# Substitutions in a minibinder against L-rhamnose mutarotase

The target was L-rhamnose mutarotase from *Enterococcus faecalis*.

Target sequence: MIKKAFCMQVYPDQHAEYQRRHEKLWPEMRQMLKEHGAIKYQIFLNPETSTLFGYLEIEDEARWEQIALTPINQKWWNYMEDIMETNPDCSPMTAELKKVFEL

Starting minibinder: QLSREEKDEIFRELVAAAQKVKGGEGAPLIAWYLLEAIDNDEDLDEVLREAIAKEKKKAARHGKKGEKLVKSLRKMAPAALKEAKRLYRRFKQ

Structure prediction before any mutation:
């Protein structure tokens, strides 16, 4: 099991919409994530800074990296592009976080 | 129409064709546009032309990174389109 943490940025006026889209996560997207080894996936929002913090537990790194080669993932990136900061290909602008403590 | 398994296979083939062009940034993006066109029986040449025009308009938001993506999409377009036509015949004919 591999643990990863990262941060992204949602637009300041789109906090509620970000939450709504995830509460209504497409069944096909949910299934794809599970097939690629998602065990736990949580996203937290700092409403003061609009910073999103993701915590992810996955089975395997190489398998997880293949999600970018699925059509449903690209569709999801395109869908989310209008409410958050992305790279030109619509992938989220992401910064990996370093673990500094675990109880 | 197309099953999830068929969509995944077509997408992988399109990405692979696009990536054969060195500097194939955005291969999943161009593959997605073409897969949607195949699935919906749309004109592949027209869809790709419109998709690149759309990405060109968006490029201003990303400066030089956006311009680089558009150049990459244009370089991949001939190979990706050729493969999309082959896949259309295979899966939709």
């Amino acid at each position: 099991m591999i643990k990863k943490a990262f941060c992204m940025q949602v637009y300041p006026d789109q906090h509620a919409e970000y939450q709504r889209r995830h509460e209504k996560l497409w069944p096909e997207m949910r299934q794809m994530l599970k097939e690629h080894g998602a065990i736990k996936y949580q996203i937290f929002l700092n409403p003061e800074t609009s910073t999103l913090f993701g915590y992810l537990e996955i089975e395997d790194e190489a398998r997880w990296e293949q999600i970018a080669l699925t059509p449903i993932n690209q569709k999801w990136w395109n869908y989310m592009e209008d409410i958050m900061e992305t790279n030109p290909d619509c992938s989220p602008m992401t910064a990996e976080l370093k673990k500094v403590f675990e109880l | 129409q197309l099953s999830r398994e068929e969509k995944d296979e077509i997408f992988r083939e399109l990405v692979a064709a696009a990536q054969k062009v060195k500097g194939g940034e955005g291969a999943p993006l161009i593959a997605w546009y073409l897969l949607e066109a195949i699935d919906n029986d749309e004109d592949l040449d027209e869809v790709l032309r419109e998709a690149i025009a759309k990405e060109k308009k968006k490029a201003a938001r990303h400066g030089k990174k956006g311009e680089k993506l558009v150049k990459s999409l244009r370089k991949m377009a001939p190979a990706a389109l050729k493969e999309a036509k082959r896949l259309y015949r295979r899966f939709k004919q």

Every structure and every verdict on binding here came from computation, and none from experiment.

## D8L/H62M

The double mutant D8L/H62M was predicted to bind more weakly than the starting design, which remained the template. On binder helix 1, Asp8 had only grazed target Pro71, whereas leucine rested against target Thr70. On helix 3, His62 had lain across Asn87 and Pro88 in a target loop, and methionine held only the proline. Among other shifts, binder Arg4 gained a salt bridge to target Glu28, while binder Arg61 lost its bridge to target Glu81. A looser hold on the loop may have mattered, but the substitutions could not be separated.

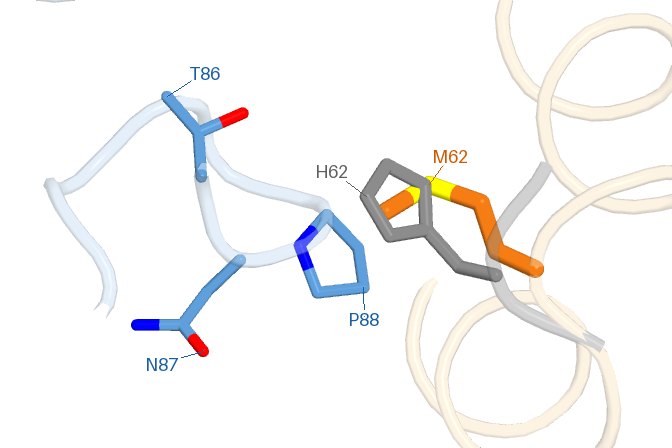
H62M beside target Thr86, Asn87 and Pro88, with the old side chain in gray, the new one in orange and target residues in blue. Throughout, dashed lines are the polar contacts of just the one model drawn; the text goes by what most predictions agree on, which may be fewer bonds.

## W32F

W32F was predicted to strengthen binding slightly, and this mutant became the template. Trp32, on binder helix 2, had leaned on Gln74, Lys75 and Asn78 of a target helix. Phenylalanine kept the first two and exchanged Asn78 for Pro71. The smaller ring perhaps sat more comfortably against the proline and the aliphatic stems of the polar side chains.

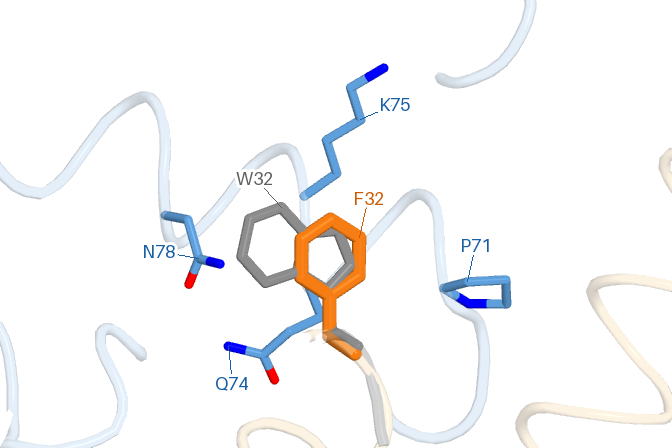
W32F with target Pro71, Gln74, Lys75 and Asn78.

## L29Y

L29Y was predicted to be neutral and was not kept. On binder helix 2, Leu29 had contacted target Gln74, and tyrosine preserved this while reaching target Asp89. Hydrogen bonds also appeared from binder Lys58 to the backbone of target Pro88 and from binder Lys65 to target Asn87. The site apparently had room for a larger uncharged residue, although the added contacts brought no net gain.

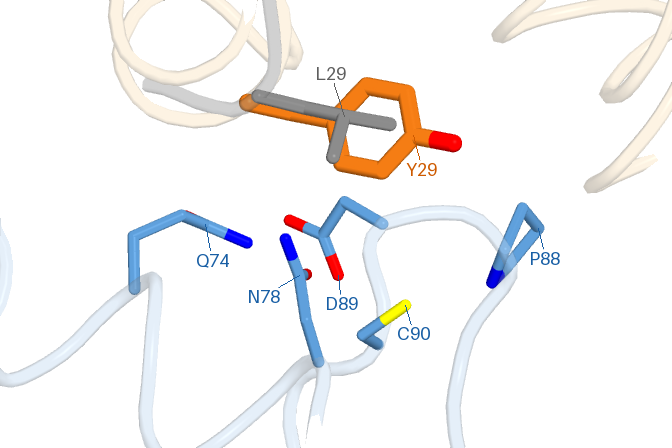
L29Y among target Gln74, Asn78, Pro88, Asp89 and Cys90.

## L29E

With L29E, predicted binding was far weaker, and the template kept its leucine. Glutamate gave up the close contact with target Gln74 and merely brushed that residue, Pro88 and Asp89. Like charges also drew together, with binder Glu25 near target Asp89 and binder Asp8 near target Glu28, and binder Lys65 left target Pro88. The likely problem was trading a nonpolar contact for a carboxylate beside an already acidic loop.

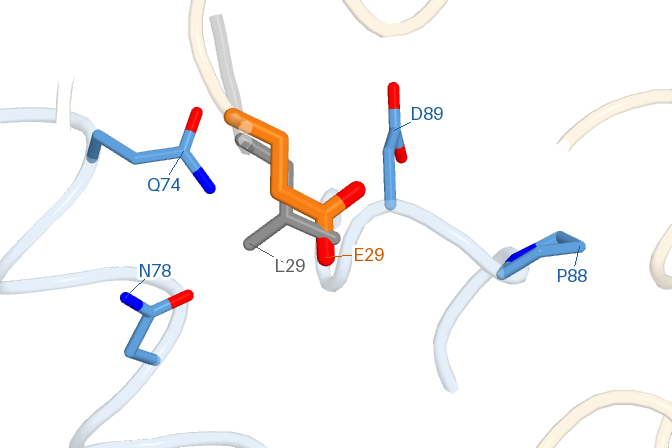
L29E with target Gln74, Asn78, Pro88 and Asp89.

## N40R/K65R

N40R/K65R came out slightly ahead in the prediction, and both substitutions entered the template. Position 40, on binder helix 2, had no lasting contact with the target before or after. On helix 4, Lys65 had rested on target Pro88, while arginine also lay against target Asn87 and hydrogen-bonded to it. Binder Asp8 settled against target Pro71 as well. Arg65 offered the more visible explanation, but an indirect effect of Arg40, such as its added charge, could not be excluded.

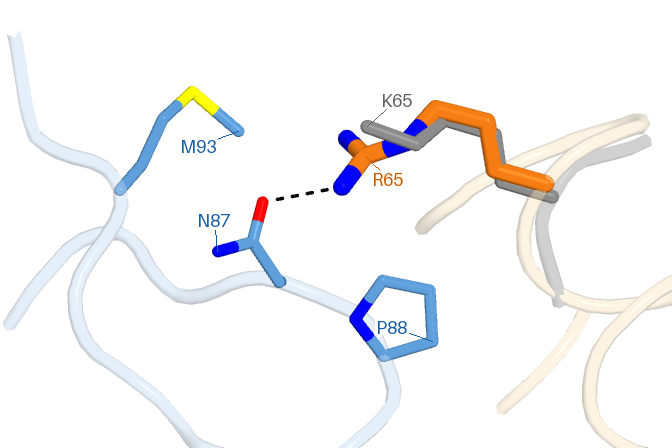
K65R near target Asn87, Pro88 and Met93.

## K7V/R65V

K7V/R65V was predicted to be strongly deleterious and was dropped. Position 7, on binder helix 1, only skimmed target Pro71 with either side chain. Binder Val65 still met target Pro88, but was short, uncharged and unable to keep the hydrogen bond to Asn87. Farther away, the salt bridge from binder Arg4 to target Glu35 broke, and binder Asp8 and Leu35 came off target Pro71. Either substitution could have contributed to such widespread losses.

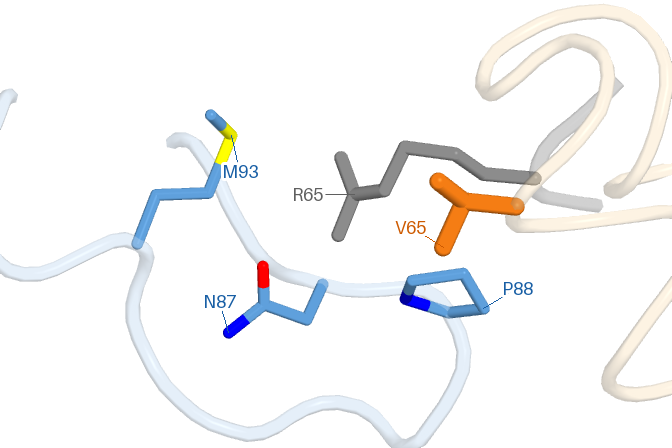
R65V near target Asn87, Pro88 and Met93.

## E55Y

Predicted binding was stronger with E55Y, which was carried forward. Glu55, on binder helix 3, had made only glancing contact with target Pro88, whereas tyrosine lay against target Cys90. Binder Leu29 and Leu69 both picked up target Asp89, although binder Asp8 left target Pro71. The substitution plausibly helped both by giving the target loop an aromatic surface and by removing a negative charge from the neighborhood of its Asp89.

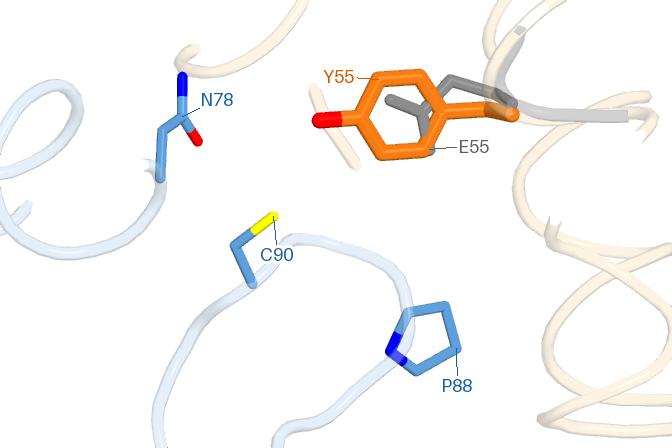
E55Y with target Asn78, Pro88 and Cys90.

## F32W/R65K

F32W/R65K, which restored two starting residues, came out behind in the prediction, so the template stood. Binder Phe32 by now contacted target Gln74 and Lys75 without Pro71, and tryptophan reached all three. Binder Lys65 stayed on target Pro88 but lacked the arginine's hydrogen bond to Asn87. This mutant alone could not show whether the bulkier ring or the lysine was responsible.

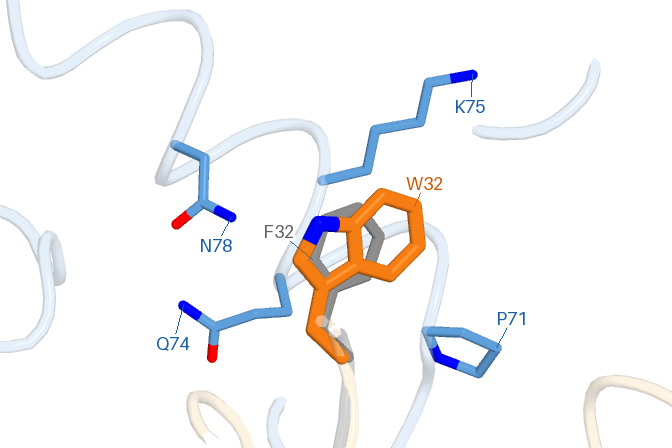
F32W against target Pro71, Gln74, Lys75 and Asn78.

## R4K/H62F

R4K/H62F was predicted to weaken binding and was set aside. On binder helix 1, Arg4 had formed a salt bridge with target Glu35, while lysine, despite its equal charge, simply leaned on target Glu28. Binder Phe62 kept the histidine's contacts with target Asn87 and Pro88 and added Thr86, but binder Leu69 lost target Asp89. Both the broken salt bridge and the loss of the polar imidazole were candidate causes.

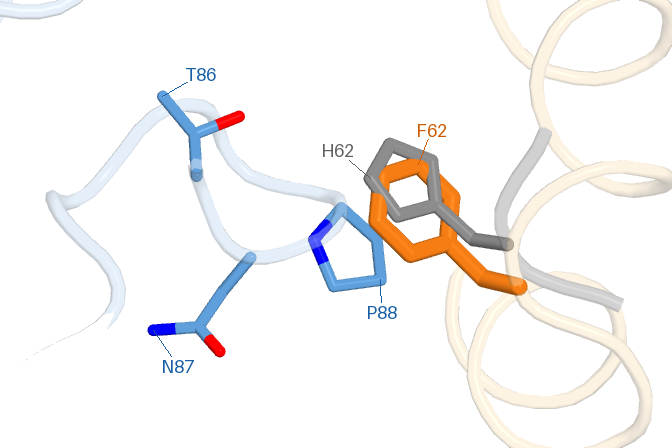
H62F beside target Thr86, Asn87 and Pro88.

## F32W/K64P

For F32W/K64P, predicted binding was weaker, and neither substitution was kept. Binder Trp32 again added target Pro71, but binder Leu29 and Leu69 both withdrew from target Asp89. Position 64 had no persistent target partner as either lysine or proline. Proline lacks a backbone amide hydrogen and might have disturbed binder helix 4, although any such effect was confounded with that of the tryptophan.

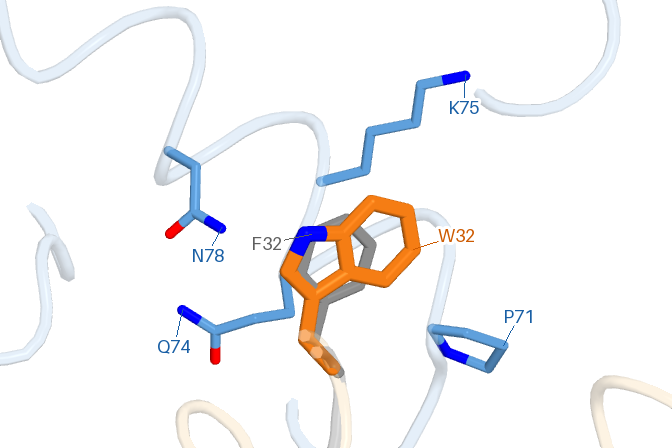
F32W with target Pro71, Gln74, Lys75 and Asn78.

## Q19I/R65Q

The mutant Q19I/R65Q fell behind the template in the prediction and was discarded. Gln19, on binder helix 1, had just reached target Leu69, and isoleucine made no consistent contact. Binder Gln65 lost the hydrogen bond to target Asn87 and scarcely met Pro88, while binder Leu29 and Leu69 left target Asp89. Polarity alone may not have been enough at position 65, though Ile19 could have shared the blame.

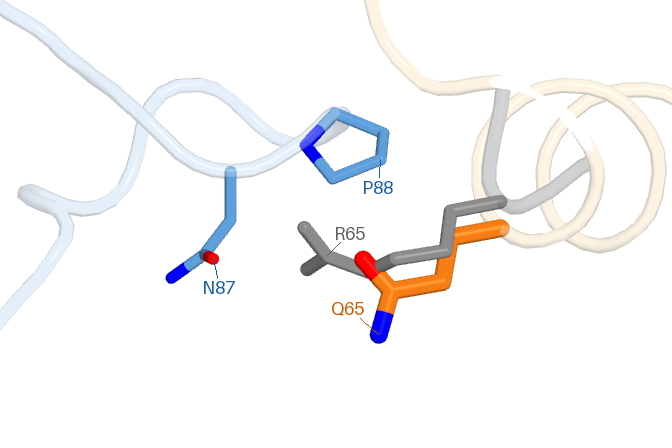
R65Q next to target Asn87 and Pro88.

## R65K/L69F

R65K/L69F left predicted binding about the same, and the template was unchanged. Here binder Lys65 reproduced both the hydrogen bond to target Asn87 and the contact with Pro88. A turn along helix 4, Phe69 covered target Pro88 and Asp89 as leucine had, while binder Leu29 lost target Asp89. Each substitution preserved the character of its side chain, which probably explained the tolerance.

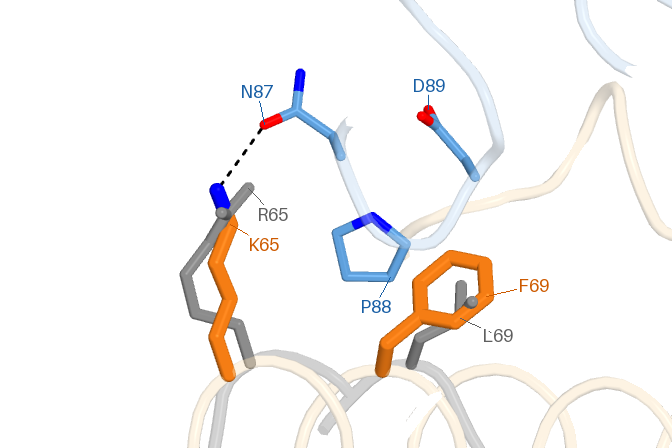
R65K/L69F with target Asn87, Pro88 and Asp89.

## G66M

G66M was predicted to weaken binding greatly, so glycine stayed. Gly66, on binder helix 4, had sat just within reach of target Pro88. Methionine pressed directly against that proline, but binder Leu29 lost target Gln74 and Asp89, and binder Tyr55 lost target Cys90. The new side chain seemed to act as a wedge where glycine had let the target loop come close.

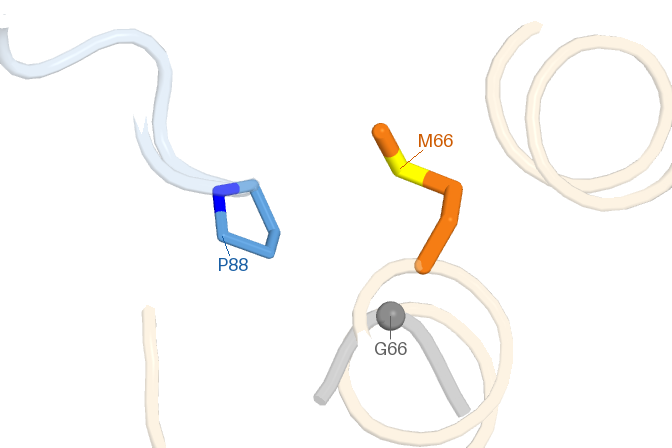
G66M facing target Pro88.

## R65L

R65L came out far behind in the prediction and was not adopted. Leucine could not hydrogen-bond to target Asn87 and hardly reached Pro88. Binder Tyr55 moved from target Cys90 to Pro88, hydrogen-bonding to its backbone, and binder Leu29 left target Asp89. As a single substitution, this tied a large penalty to position 65 itself. Together with the valine and glutamine mutants, it suggested a need for a long, positively charged side chain.

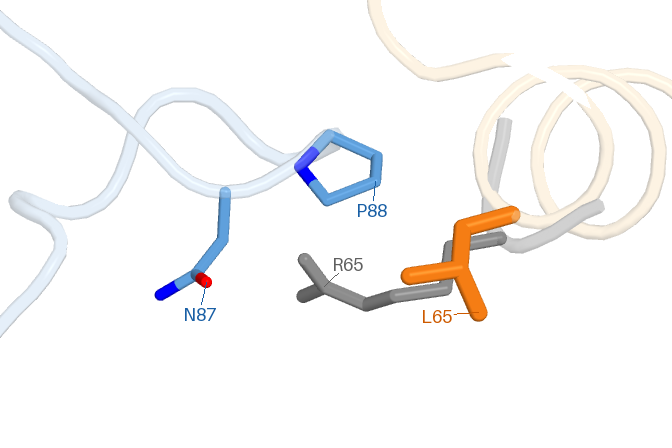
R65L next to target Asn87 and Pro88.

## H62F

On its own, H62F was predicted to be deleterious, and the template retained histidine. Both rings lay on target Asn87 and Pro88, so the local contacts did not explain the result. Binder Tyr55, however, again exchanged target Cys90 for Pro88, and binder Leu29 lost target Asp89. Since the methionine mutant had also fallen behind, the compact, polar imidazole may have seated the loop better than a hydrophobic replacement.

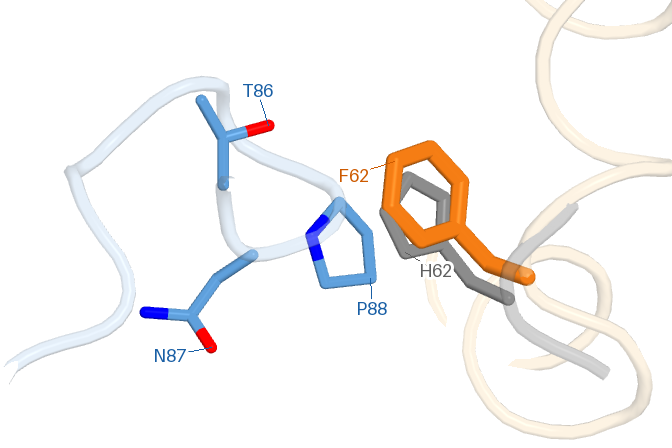
H62F with target Thr86, Asn87 and Pro88.

## R65K

R65K alone came out level in the prediction, and arginine stayed in the template. Lysine kept target Pro88 but made no hydrogen bond to Asn87, and binder Leu29 and Leu69 both lost target Asp89. Those interactions therefore looked dispensable, leaving length and positive charge as the likelier requirements at position 65. The result also pointed to tryptophan as the liability in F32W/R65K, and cautioned against crediting Arg65 alone for the small gain of N40R/K65R.

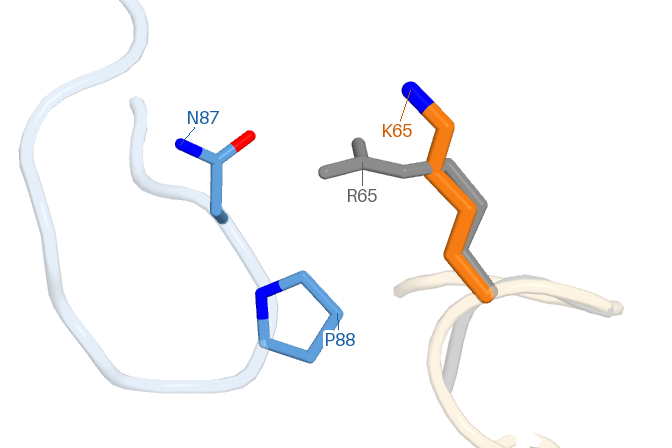
R65K beside target Asn87 and Pro88.

## F32W

The single substitution F32W was predicted to weaken binding and was not kept. Tryptophan retained target Gln74 and Lys75 and added Pro71, which binder Asp8 also reached. These gains offered no explanation for the decline. Still, every comparison at position 32 favored phenylalanine, perhaps because the larger indole fitted less easily against the target helix.

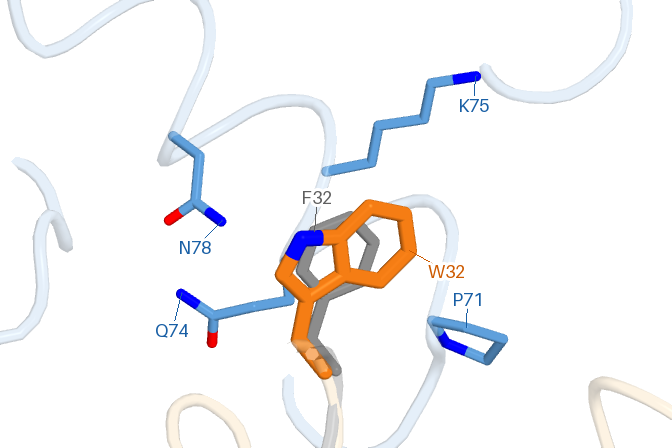
F32W alongside target Pro71, Gln74, Lys75 and Asn78.

## The final design and what the target favored

The best design carried W32F/N40R/E55Y/K65R. Its predicted binding was far stronger than that of the starting design, and its interface was modelled with confidence.

Final sequence: QLSREEKDEIFRELVAAAQKVKGGEGAPLIAFYLLEAIDRDEDLDEVLREAIAKYKKKAARHGKRGEKLVKSLRKMAPAALKEAKRLYRRFKQ

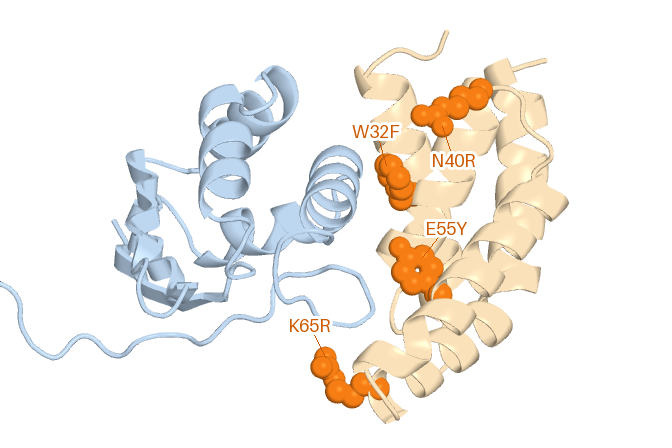
The whole final complex, with the target in pale blue, the binder in pale orange and the side chains that differ from the start as orange spheres.

The predictions favored a binder that closely surrounded the target loop from Asn87 to Cys90. That meant tyrosine at binder position 55 against target Cys90, histidine at 62 across target Asn87 and Pro88, and a long cation at 65, where arginine and lysine fared about equally. Glycine was preferred to methionine at 66, apparently to leave room for the loop. Binder positions 29 and 69 suited leucine, with tyrosine tolerated at 29 and phenylalanine, tested alongside Lys65, at 69.

Against target Gln74 and Lys75, the predictions preferred phenylalanine at binder position 32. Binder Phe11 covered target Leu69, Thr70 and Pro71, and binder Leu35 also met that proline. Salt bridges joined binder Arg4 to target Glu35 and binder Lys58 and Arg61 to target Glu81, with Arg61 also hydrogen-bonding to target Tyr11. Binder positions 11, 35, 58 and 61 were never varied, and position 4 only in a pair, so the case for these residues rested mainly on modelled contacts.

In the binder, the predictions disfavored an acid at 29, tryptophan at 32, a hydrophobic replacement at 62, an uncharged residue at 65 and bulk at 66. Extra contacts from a larger side chain were no guarantee of stronger predicted binding, particularly when its neighbors lost their hold on the target loop.